Interviewer: The target is a DUF3775 domain-containing protein from Alphaproteobacteria: MASLDIDPDKVCFVVARFRELEEEDLIEDPDAEEEDKPDLDHEEAFDELEDGEEELDPLREELTGFIEALPEDEQIEMVALAWLGRGDYDMEEWDDALEAAADQHNERTAGYLLGMPRLADFLEEGLVAFGLSCADFDENRI

The starting binder is a nanobody, numbered sequentially along its chain: QVQLVESGGGLVQVGGSLRLSCVVSGSIPRNNIIGWYRQAPGKRREMVADINSDGFTMYAGSVKGRFTISRDNAKKTSYLQMNNVKPEDTGVYYCRLLTTGDYWGQGTQVTVSS

Predicted structure:
């Protein structure tokens, strides 16, 4: 029967850190308003692109490094778990999801995962399908 | 609000090619995934391919090497290039936009004939 080899605490680490990353985005702005509006006269977004601002987020760098350091089979499982949480596969199709993720796995897997909106929600939903949750993760230490 | 419109579906012969388009209207966050899904009669909807804003892609095993997903962020459009099509590729193809929300188009029919 289907089993999850990756330690759930590793998945929950990504969940927690990705939720922090999402909170940074929300606090910074109601988003599309800025990009949406001042395209003709305002160039601030354009100028900032040249400064390489995208690599300065230490939280994203931490997540990227964590995922890339996982064994290959655990990176594959994390992709499959996210797909399970997205509803692309169900539990009876877990082996199919693993096979599809393994067939495509490469050095870009972390970028694929971190570019998935709501990754934290999907990973948690995937854990729920295995009868697991991240509630105990917050209580692992006193 | 956000709307997705697929086009390009139709009849195609086995071994042929077809290109699907999905145009997204409305304001969308920079971090998003556009995906293509398909559903054959009597089967559940299955993922075909997806692509995030940075161009990272994933494909179902059944279409890898034959289909190519791409996107044009300036036009807010995704393309699914279907090559060497097979009868099992027949179905309704749906575009999906995943952001903080989850949006689906109405679908476009692809029928592969011999």
């Amino acid at each position: 029967m289907a089993s999850l080899d990756i330690d759930p605490d590793k998945v929950c680490f990504v969940v927690a850190r990705f939720r922090e990353l999402e909170e940074e985005d929300l606090i910074e702005d109601p988003d599309a308003e800025e990009e949406d509006k001042p395209d003709l006269d305002h160039e601030e977004a354009f100028d900032e692109l040249e400064d390489g601002e995208e690599e300065l987020d230490p939280l994203r760098e931490e997540l990227t490094g964590f995922i890339e350091a996982l064994p290959e089979d655990e990176q594959i499982e994390m992709v499959a778990l996210a797909w399970l949480g997205r509803g692309d596969y169900d539990m009876e199709e877990w082996d199919d999801a693993l096979e599809a993720a393994a067939d495509q796995h490469n050095e870009r897997t972390a970028g694929y995962l971190l570019g998935m909106p709501r990754l934290a929600d999907f990973l948690e939903e995937g854990l729920v399908a295995f009868g697991l949750s991240c509630a105990d993760f917050d209580e692992n230490r006193i | 609000q956000v709307q997705l419109v697929e086009s390009g579906g139709g009849l195609v012969q086995v071994g042929g090619s077809l290109r699907l388009s999905c145009v997204v209207s409305g304001s969308i966050p920079r971090n998003n995934i556009i995906g293509w899904y398909r559903q054959a009669p009597g089967k559940r909807r299955e993922m075909v391919a997806d692509i995030n804003s940075d161009g990272f892609t994933m494909y179902a095993g059944s279409v890898k090497g034959r289909f190519t997903i791409s996107r044009d962020n300036a036009k807010k459009t995704s393309y699914l290039q279907m090559n060497n099509v097979k009868p099992e590729d027949t179905g309704v193809y749906y575009c999906r936009l995943l952001t903080t929300g989850d949006y689906w188009g109405q679908g476009t029919q692809v029928t592969v004939s011999s």

Where do they meet?

Designer: The binder's Ile33 and Leu98 rest against target Met116, Pro117 and Phe122, while its Phe56 and Met58 cover a patch around target Trp83 and Tyr112. Binder Asp50 and Arg96 form salt bridges with target Arg86 and Asp88, respectively. All structures and outcomes here are model predictions, so experiments might show something different.

Interviewer: Do N32G, I33L and M58T leave the target bound more firmly?

Designer: No, less firmly, the predictions say. In CDR2, the smaller Thr58 still meets target Trp83, Gln104 and Tyr112, but binder Asn31 loses its packing against target Pro117. No single replacement can be blamed.

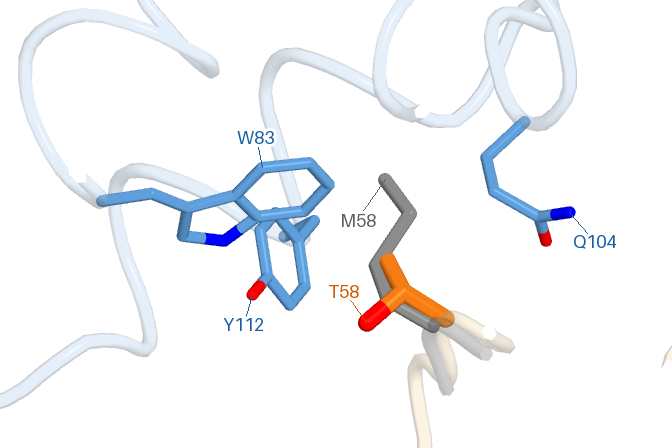
M58T, with the old side chain gray, the new one orange, and target Trp83, Gln104 and Tyr112 blue. Dashes in these pictures mark polar contacts in a single prediction; some don't hold up in repeat predictions, and the text doesn't count them.

Interviewer: How would R30N, D50E and L98V change the interaction?

Designer: They are expected to weaken it. The pose shifts, and the longer binder Glu50 keeps its salt bridge but approaches the like-charged target Asp88. In CDR3, the shorter Val98 only grazes target Phe122.

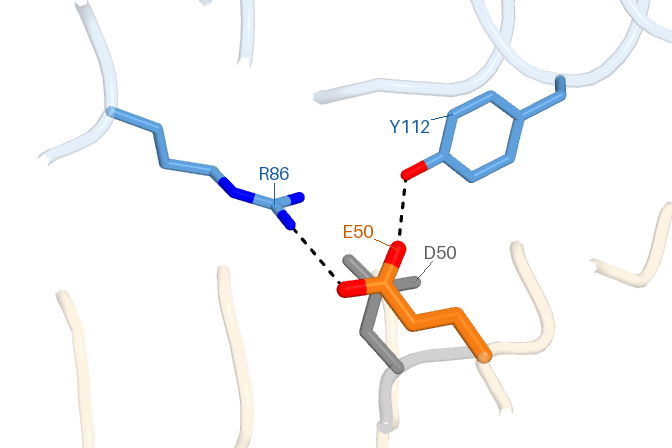
D50E beside target Arg86 and Tyr112.

Interviewer: Evaluate the effect of S27L and R30K on affinity.

Designer: No discernible effect is predicted. Neither CDR1 position had a lasting contact, and although binder Lys30 gains a salt bridge to target Asp51, the mutant is not kept.

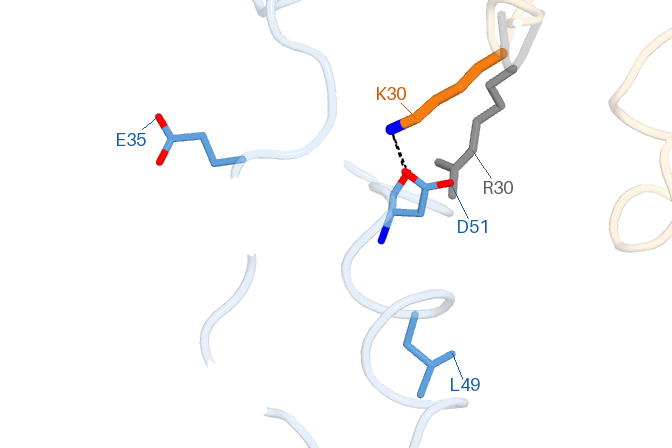
R30K with target Glu35, Leu49 and Asp51.

Interviewer: Do N32M and T99Q strengthen or weaken the complex?

Designer: They weaken the modelled complex. Both positions only brush the target near its Pro117, before and after, so the contacts don't explain it.

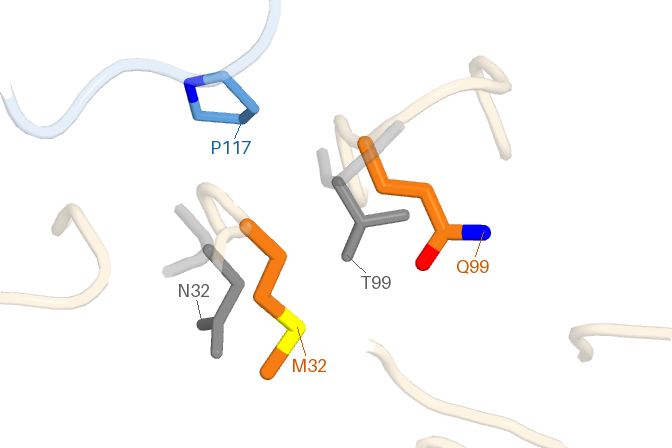
N32M and T99Q near target Pro117.

Interviewer: What do S27K, D50I and L98M do to affinity?

Designer: They lower predicted affinity sharply, and no reliable pose emerges. Isoleucine cannot reproduce binder Asp50's salt bridge to target Arg86 or its hydrogen bond to target Tyr112, which may contribute.

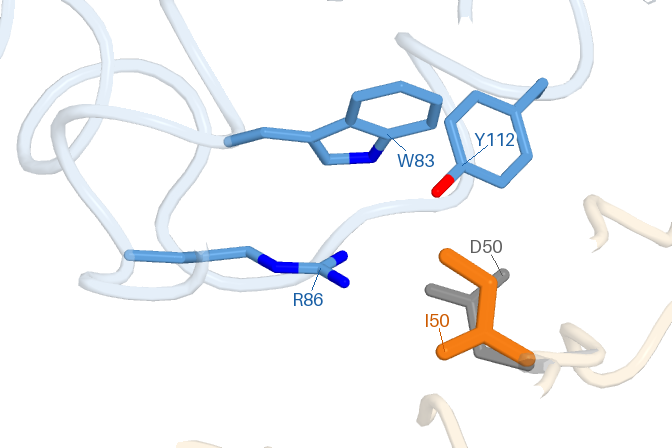
D50I laid onto the earlier pose, with target Trp83, Arg86 and Tyr112.

Interviewer: Is the T100R, G101Q mutant worth synthesizing for tighter binding?

Designer: Likely yes: predicted binding improves, making it the best design so far. Both new CDR3 residues only skim the target, but binder Thr99 gains a backbone hydrogen bond, and binder Asp102 a salt bridge, to target Arg118. The benefit may therefore come through the neighbours.

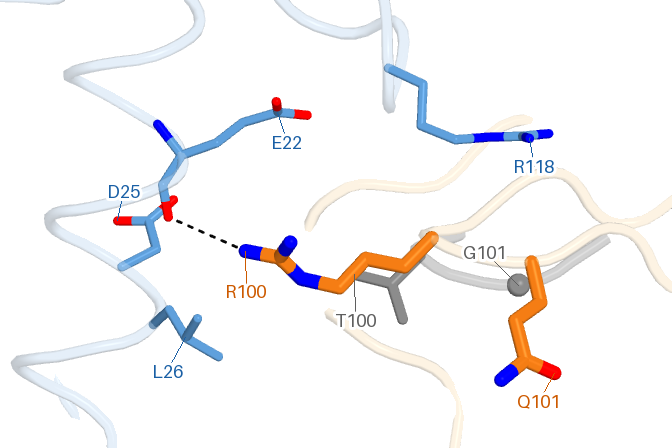
T100R and G101Q near target Leu26 and Arg118, with the old binder laid onto the new pose.

Interviewer: Do N31R, N52D and T99S hold the target more firmly than that design does?

Designer: Yes, more firmly by prediction, and all three carry forward. The contacts don't show why. Binder Arg31 trades packing against target Pro117 for a place near the like-charged Arg60, and binder residue 52 loses a hydrogen bond to target Gly111. Binder Ser99 keeps the backbone bond, while Leu98 gains contact with target Arg86.

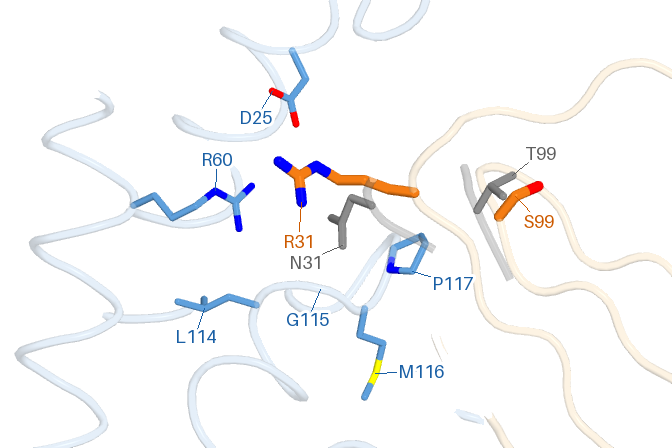
N31R and T99S with target Arg60, Gly115 and Pro117.

Interviewer: How would F56Y and M58E change the interaction?

Designer: They would greatly weaken it, as modelled. Binder Tyr56 hydrogen-bonds to target Arg108 but leaves target Tyr112, and the shifted pose loses hydrogen bonds from binder Asp50 and Tyr59. Placing Glu58's charge against the target's aromatic rings is plausibly costly too.

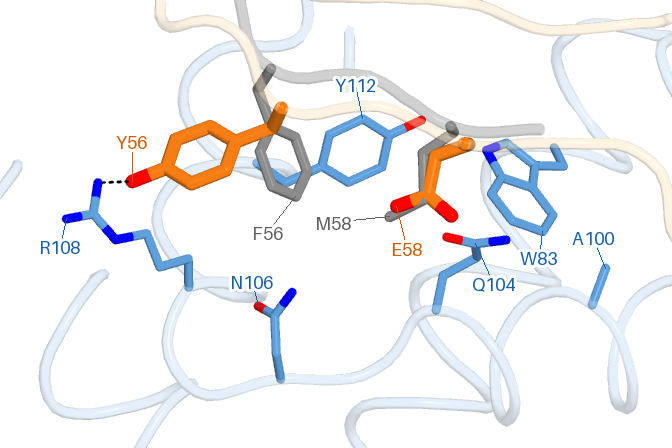
F56Y and M58E with target Trp83, Gln104, Arg108 and Tyr112.

Interviewer: Evaluate I28P, L98F and R100T.

Designer: Computed affinity decreases. The bulkier binder Phe98 keeps target Arg86 and Phe122 but loses Pro117, and reverting binder Arg100 gives up the contact it now has with target Leu26.

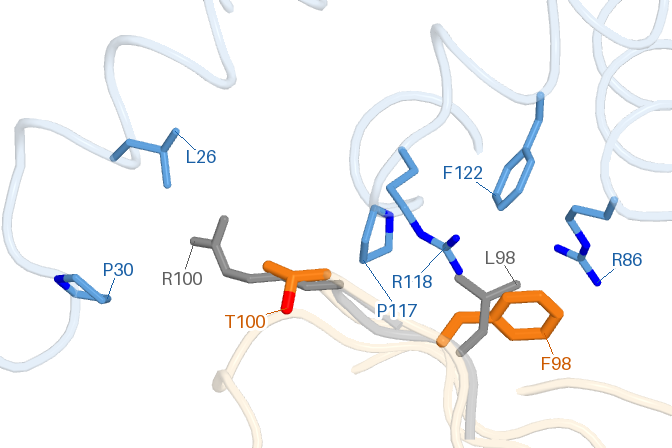
L98F and R100T with target Leu26, Arg86, Pro117 and Phe122.

Interviewer: Do D50Q and F56Q strengthen or weaken the complex?

Designer: They are predicted to weaken it. In a shifted pose, neutral binder Gln50 offers target Arg86 a hydrogen bond instead of a salt bridge. Polar Gln56 scarcely reaches target Arg108 and Tyr112, where phenylalanine had rested.

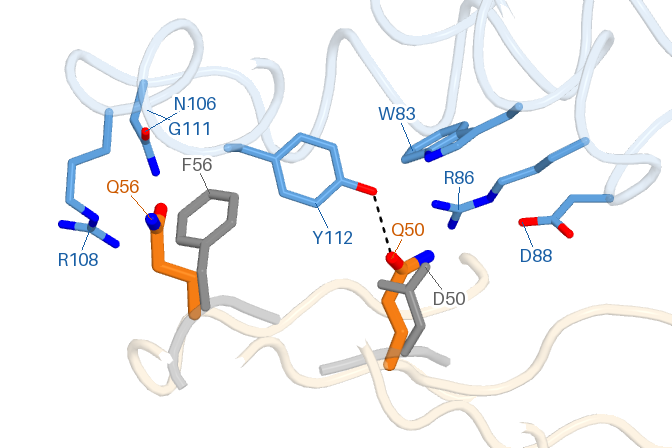
D50Q and F56Q with target Arg86, Arg108 and Tyr112.

Interviewer: What do Y59H and L98E do to affinity?

Designer: They lower it in the predictions. Binder His59 keeps the backbone bond to target Gln104. Binder Glu98 pairs with target Arg86 but loses Pro117, so the salt bridge may not repay putting a charge against a largely nonpolar surface.

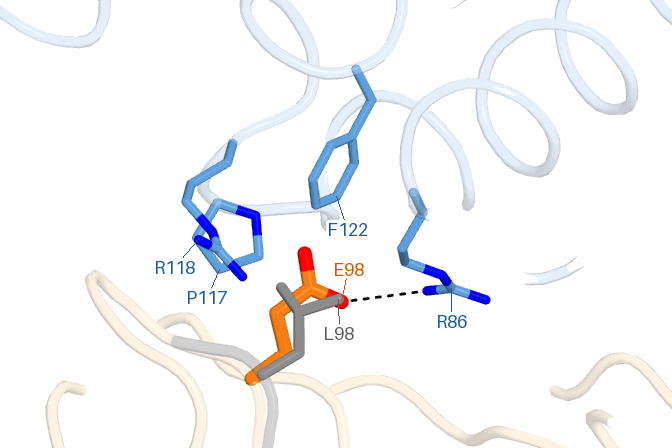
L98E among target Arg86, Pro117, Arg118 and Phe122.

Interviewer: Is the D52V, L98A mutant worth making?

Designer: Probably not; predicted binding looks unchanged, so it is set aside. The pose shifts, and binder Ala98 loses leucine's packing while Val52 settles against target Tyr112 and Gly115. The two effects may cancel.

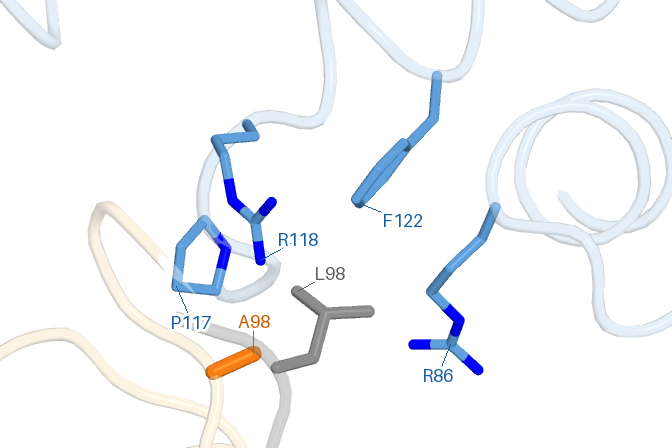
L98A among target Arg86, Pro117, Arg118 and Phe122.

Interviewer: Do R30S, F56L and L98I grip the target more firmly than the best design so far?

Designer: Yes, a firmer grip is predicted, and this mutant takes its place. Binder Leu56 and Ile98 keep their predecessors' partners, perhaps with a better fit, while Ser30 gives up a salt bridge to target Glu34. Binder Arg96 also gains a hydrogen bond to the backbone of target Arg86. The credit can't be apportioned.

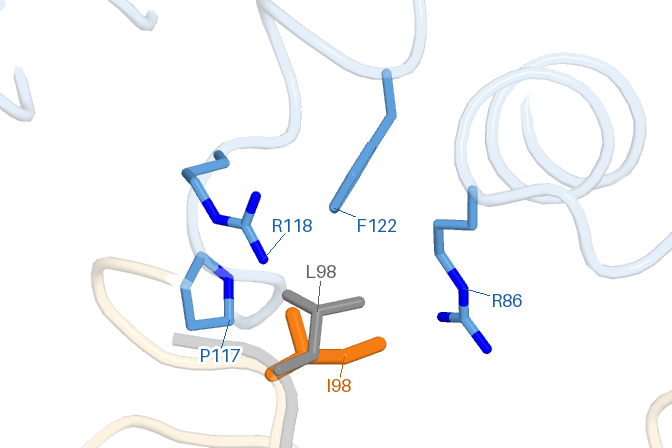
L98I among target Arg86, Pro117, Arg118 and Phe122.

Interviewer: How would R31E and D50E change the interaction?

Designer: They would weaken it, by prediction. Binder Glu31 turns repulsion from target Arg60 into a salt bridge, and Glu50 keeps aspartate's partners. Yet the pose shifts, and the framework's Arg44 and Lys64 lose contacts, possibly because of the extra length at position 50.

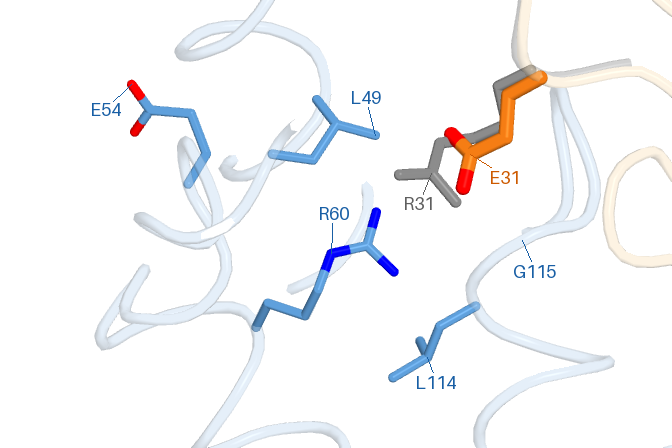
R31E with target Glu54, Arg60 and Gly115.

Interviewer: Evaluate P29H, R31K and I98E.

Designer: Predicted affinity falls steeply. Binder His29 reaches target Pro30, and binder Lys31 and Glu98 pair with target Glu54 and Arg86. However, the binder shifts and its Leu56 leaves target Tyr112. Charge at position 98 is again a suspect.

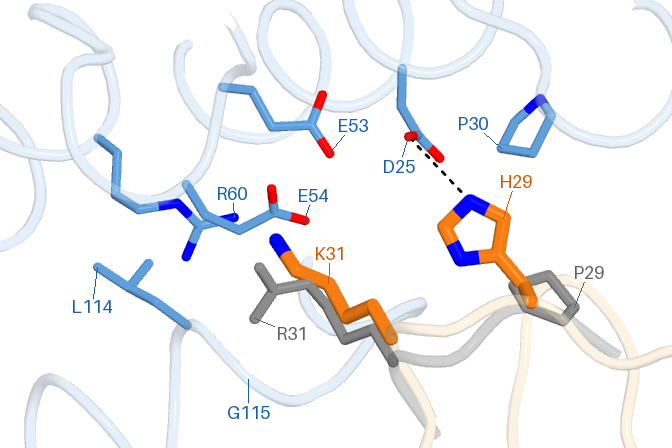
P29H and R31K with target Pro30, Glu54 and Arg60.

Interviewer: Do M58N, R96D and D102W strengthen or weaken the complex?

Designer: They weaken it severely in the predictions, leaving no dependable pose. Presumably the salt bridges to target Asp88 and Arg118 are lost, and asparagine covers the aromatic patch less well than methionine.

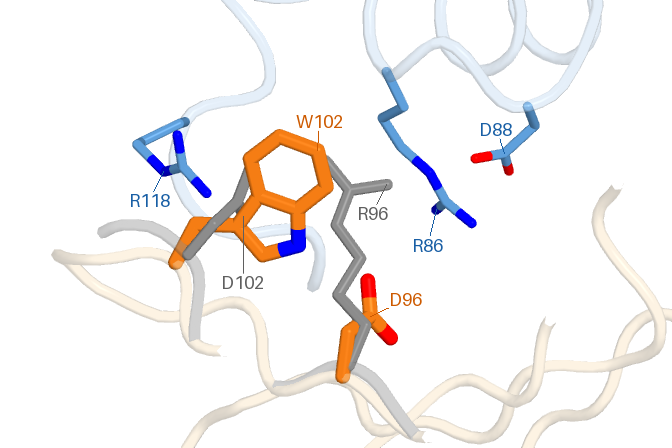
R96D and D102W laid onto the earlier pose, with target Arg86, Asp88 and Arg118.

Interviewer: Which design comes out best overall?

Designer: The one carrying R30S, N31R, N52D, F56L, L98I, T99S, T100R and G101Q, predicted to bind far better than the start: QVQLVESGGGLVQVGGSLRLSCVVSGSIPSRNIIGWYRQAPGKRREMVADIDSDGLTMYAGSVKGRFTISRDNAKKTSYLQMNNVKPEDTGVYYCRLISRQDYWGQGTQVTVSS

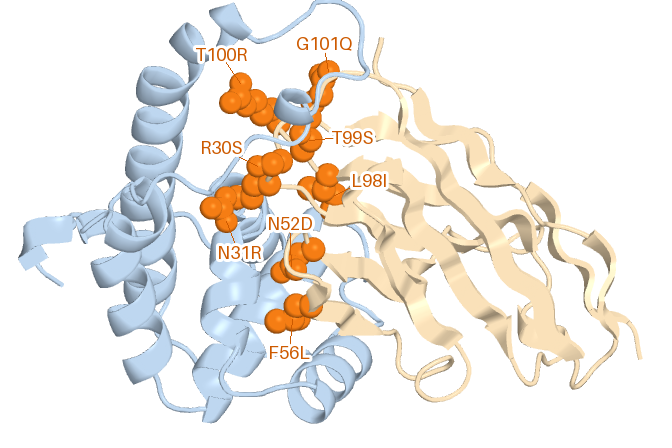
The whole final complex, with the target pale blue, the binder pale orange and the changed side chains as orange spheres.

Interviewer: What does this target want from a binder?

Designer: The predictions favor matched charges beside nonpolar packing. Binder Asp50, Arg96 and Asp102 pair with target Arg86, Asp88 and Arg118, respectively. In the framework, Tyr37 hydrogen-bonds to target Asp88, and Arg44 pairs with target Asp90 and Glu93, though neither is tested by replacement.

For packing, they favor medium-sized hydrophobic side chains: binder Leu56 and Met58 around target Tyr112, and binder Ile33 and Ile98 around target Pro117. They also favor a CDR3 backbone that hydrogen-bonds to target Arg118.

They disfavor replacing binder Asp50, even with glutamate, putting polar groups at 56 or 58, or putting glutamate at 98. These are inferences, since every mutant combines replacements. A new salt bridge alone is a poor guide to predicted affinity, especially when existing packing is lost.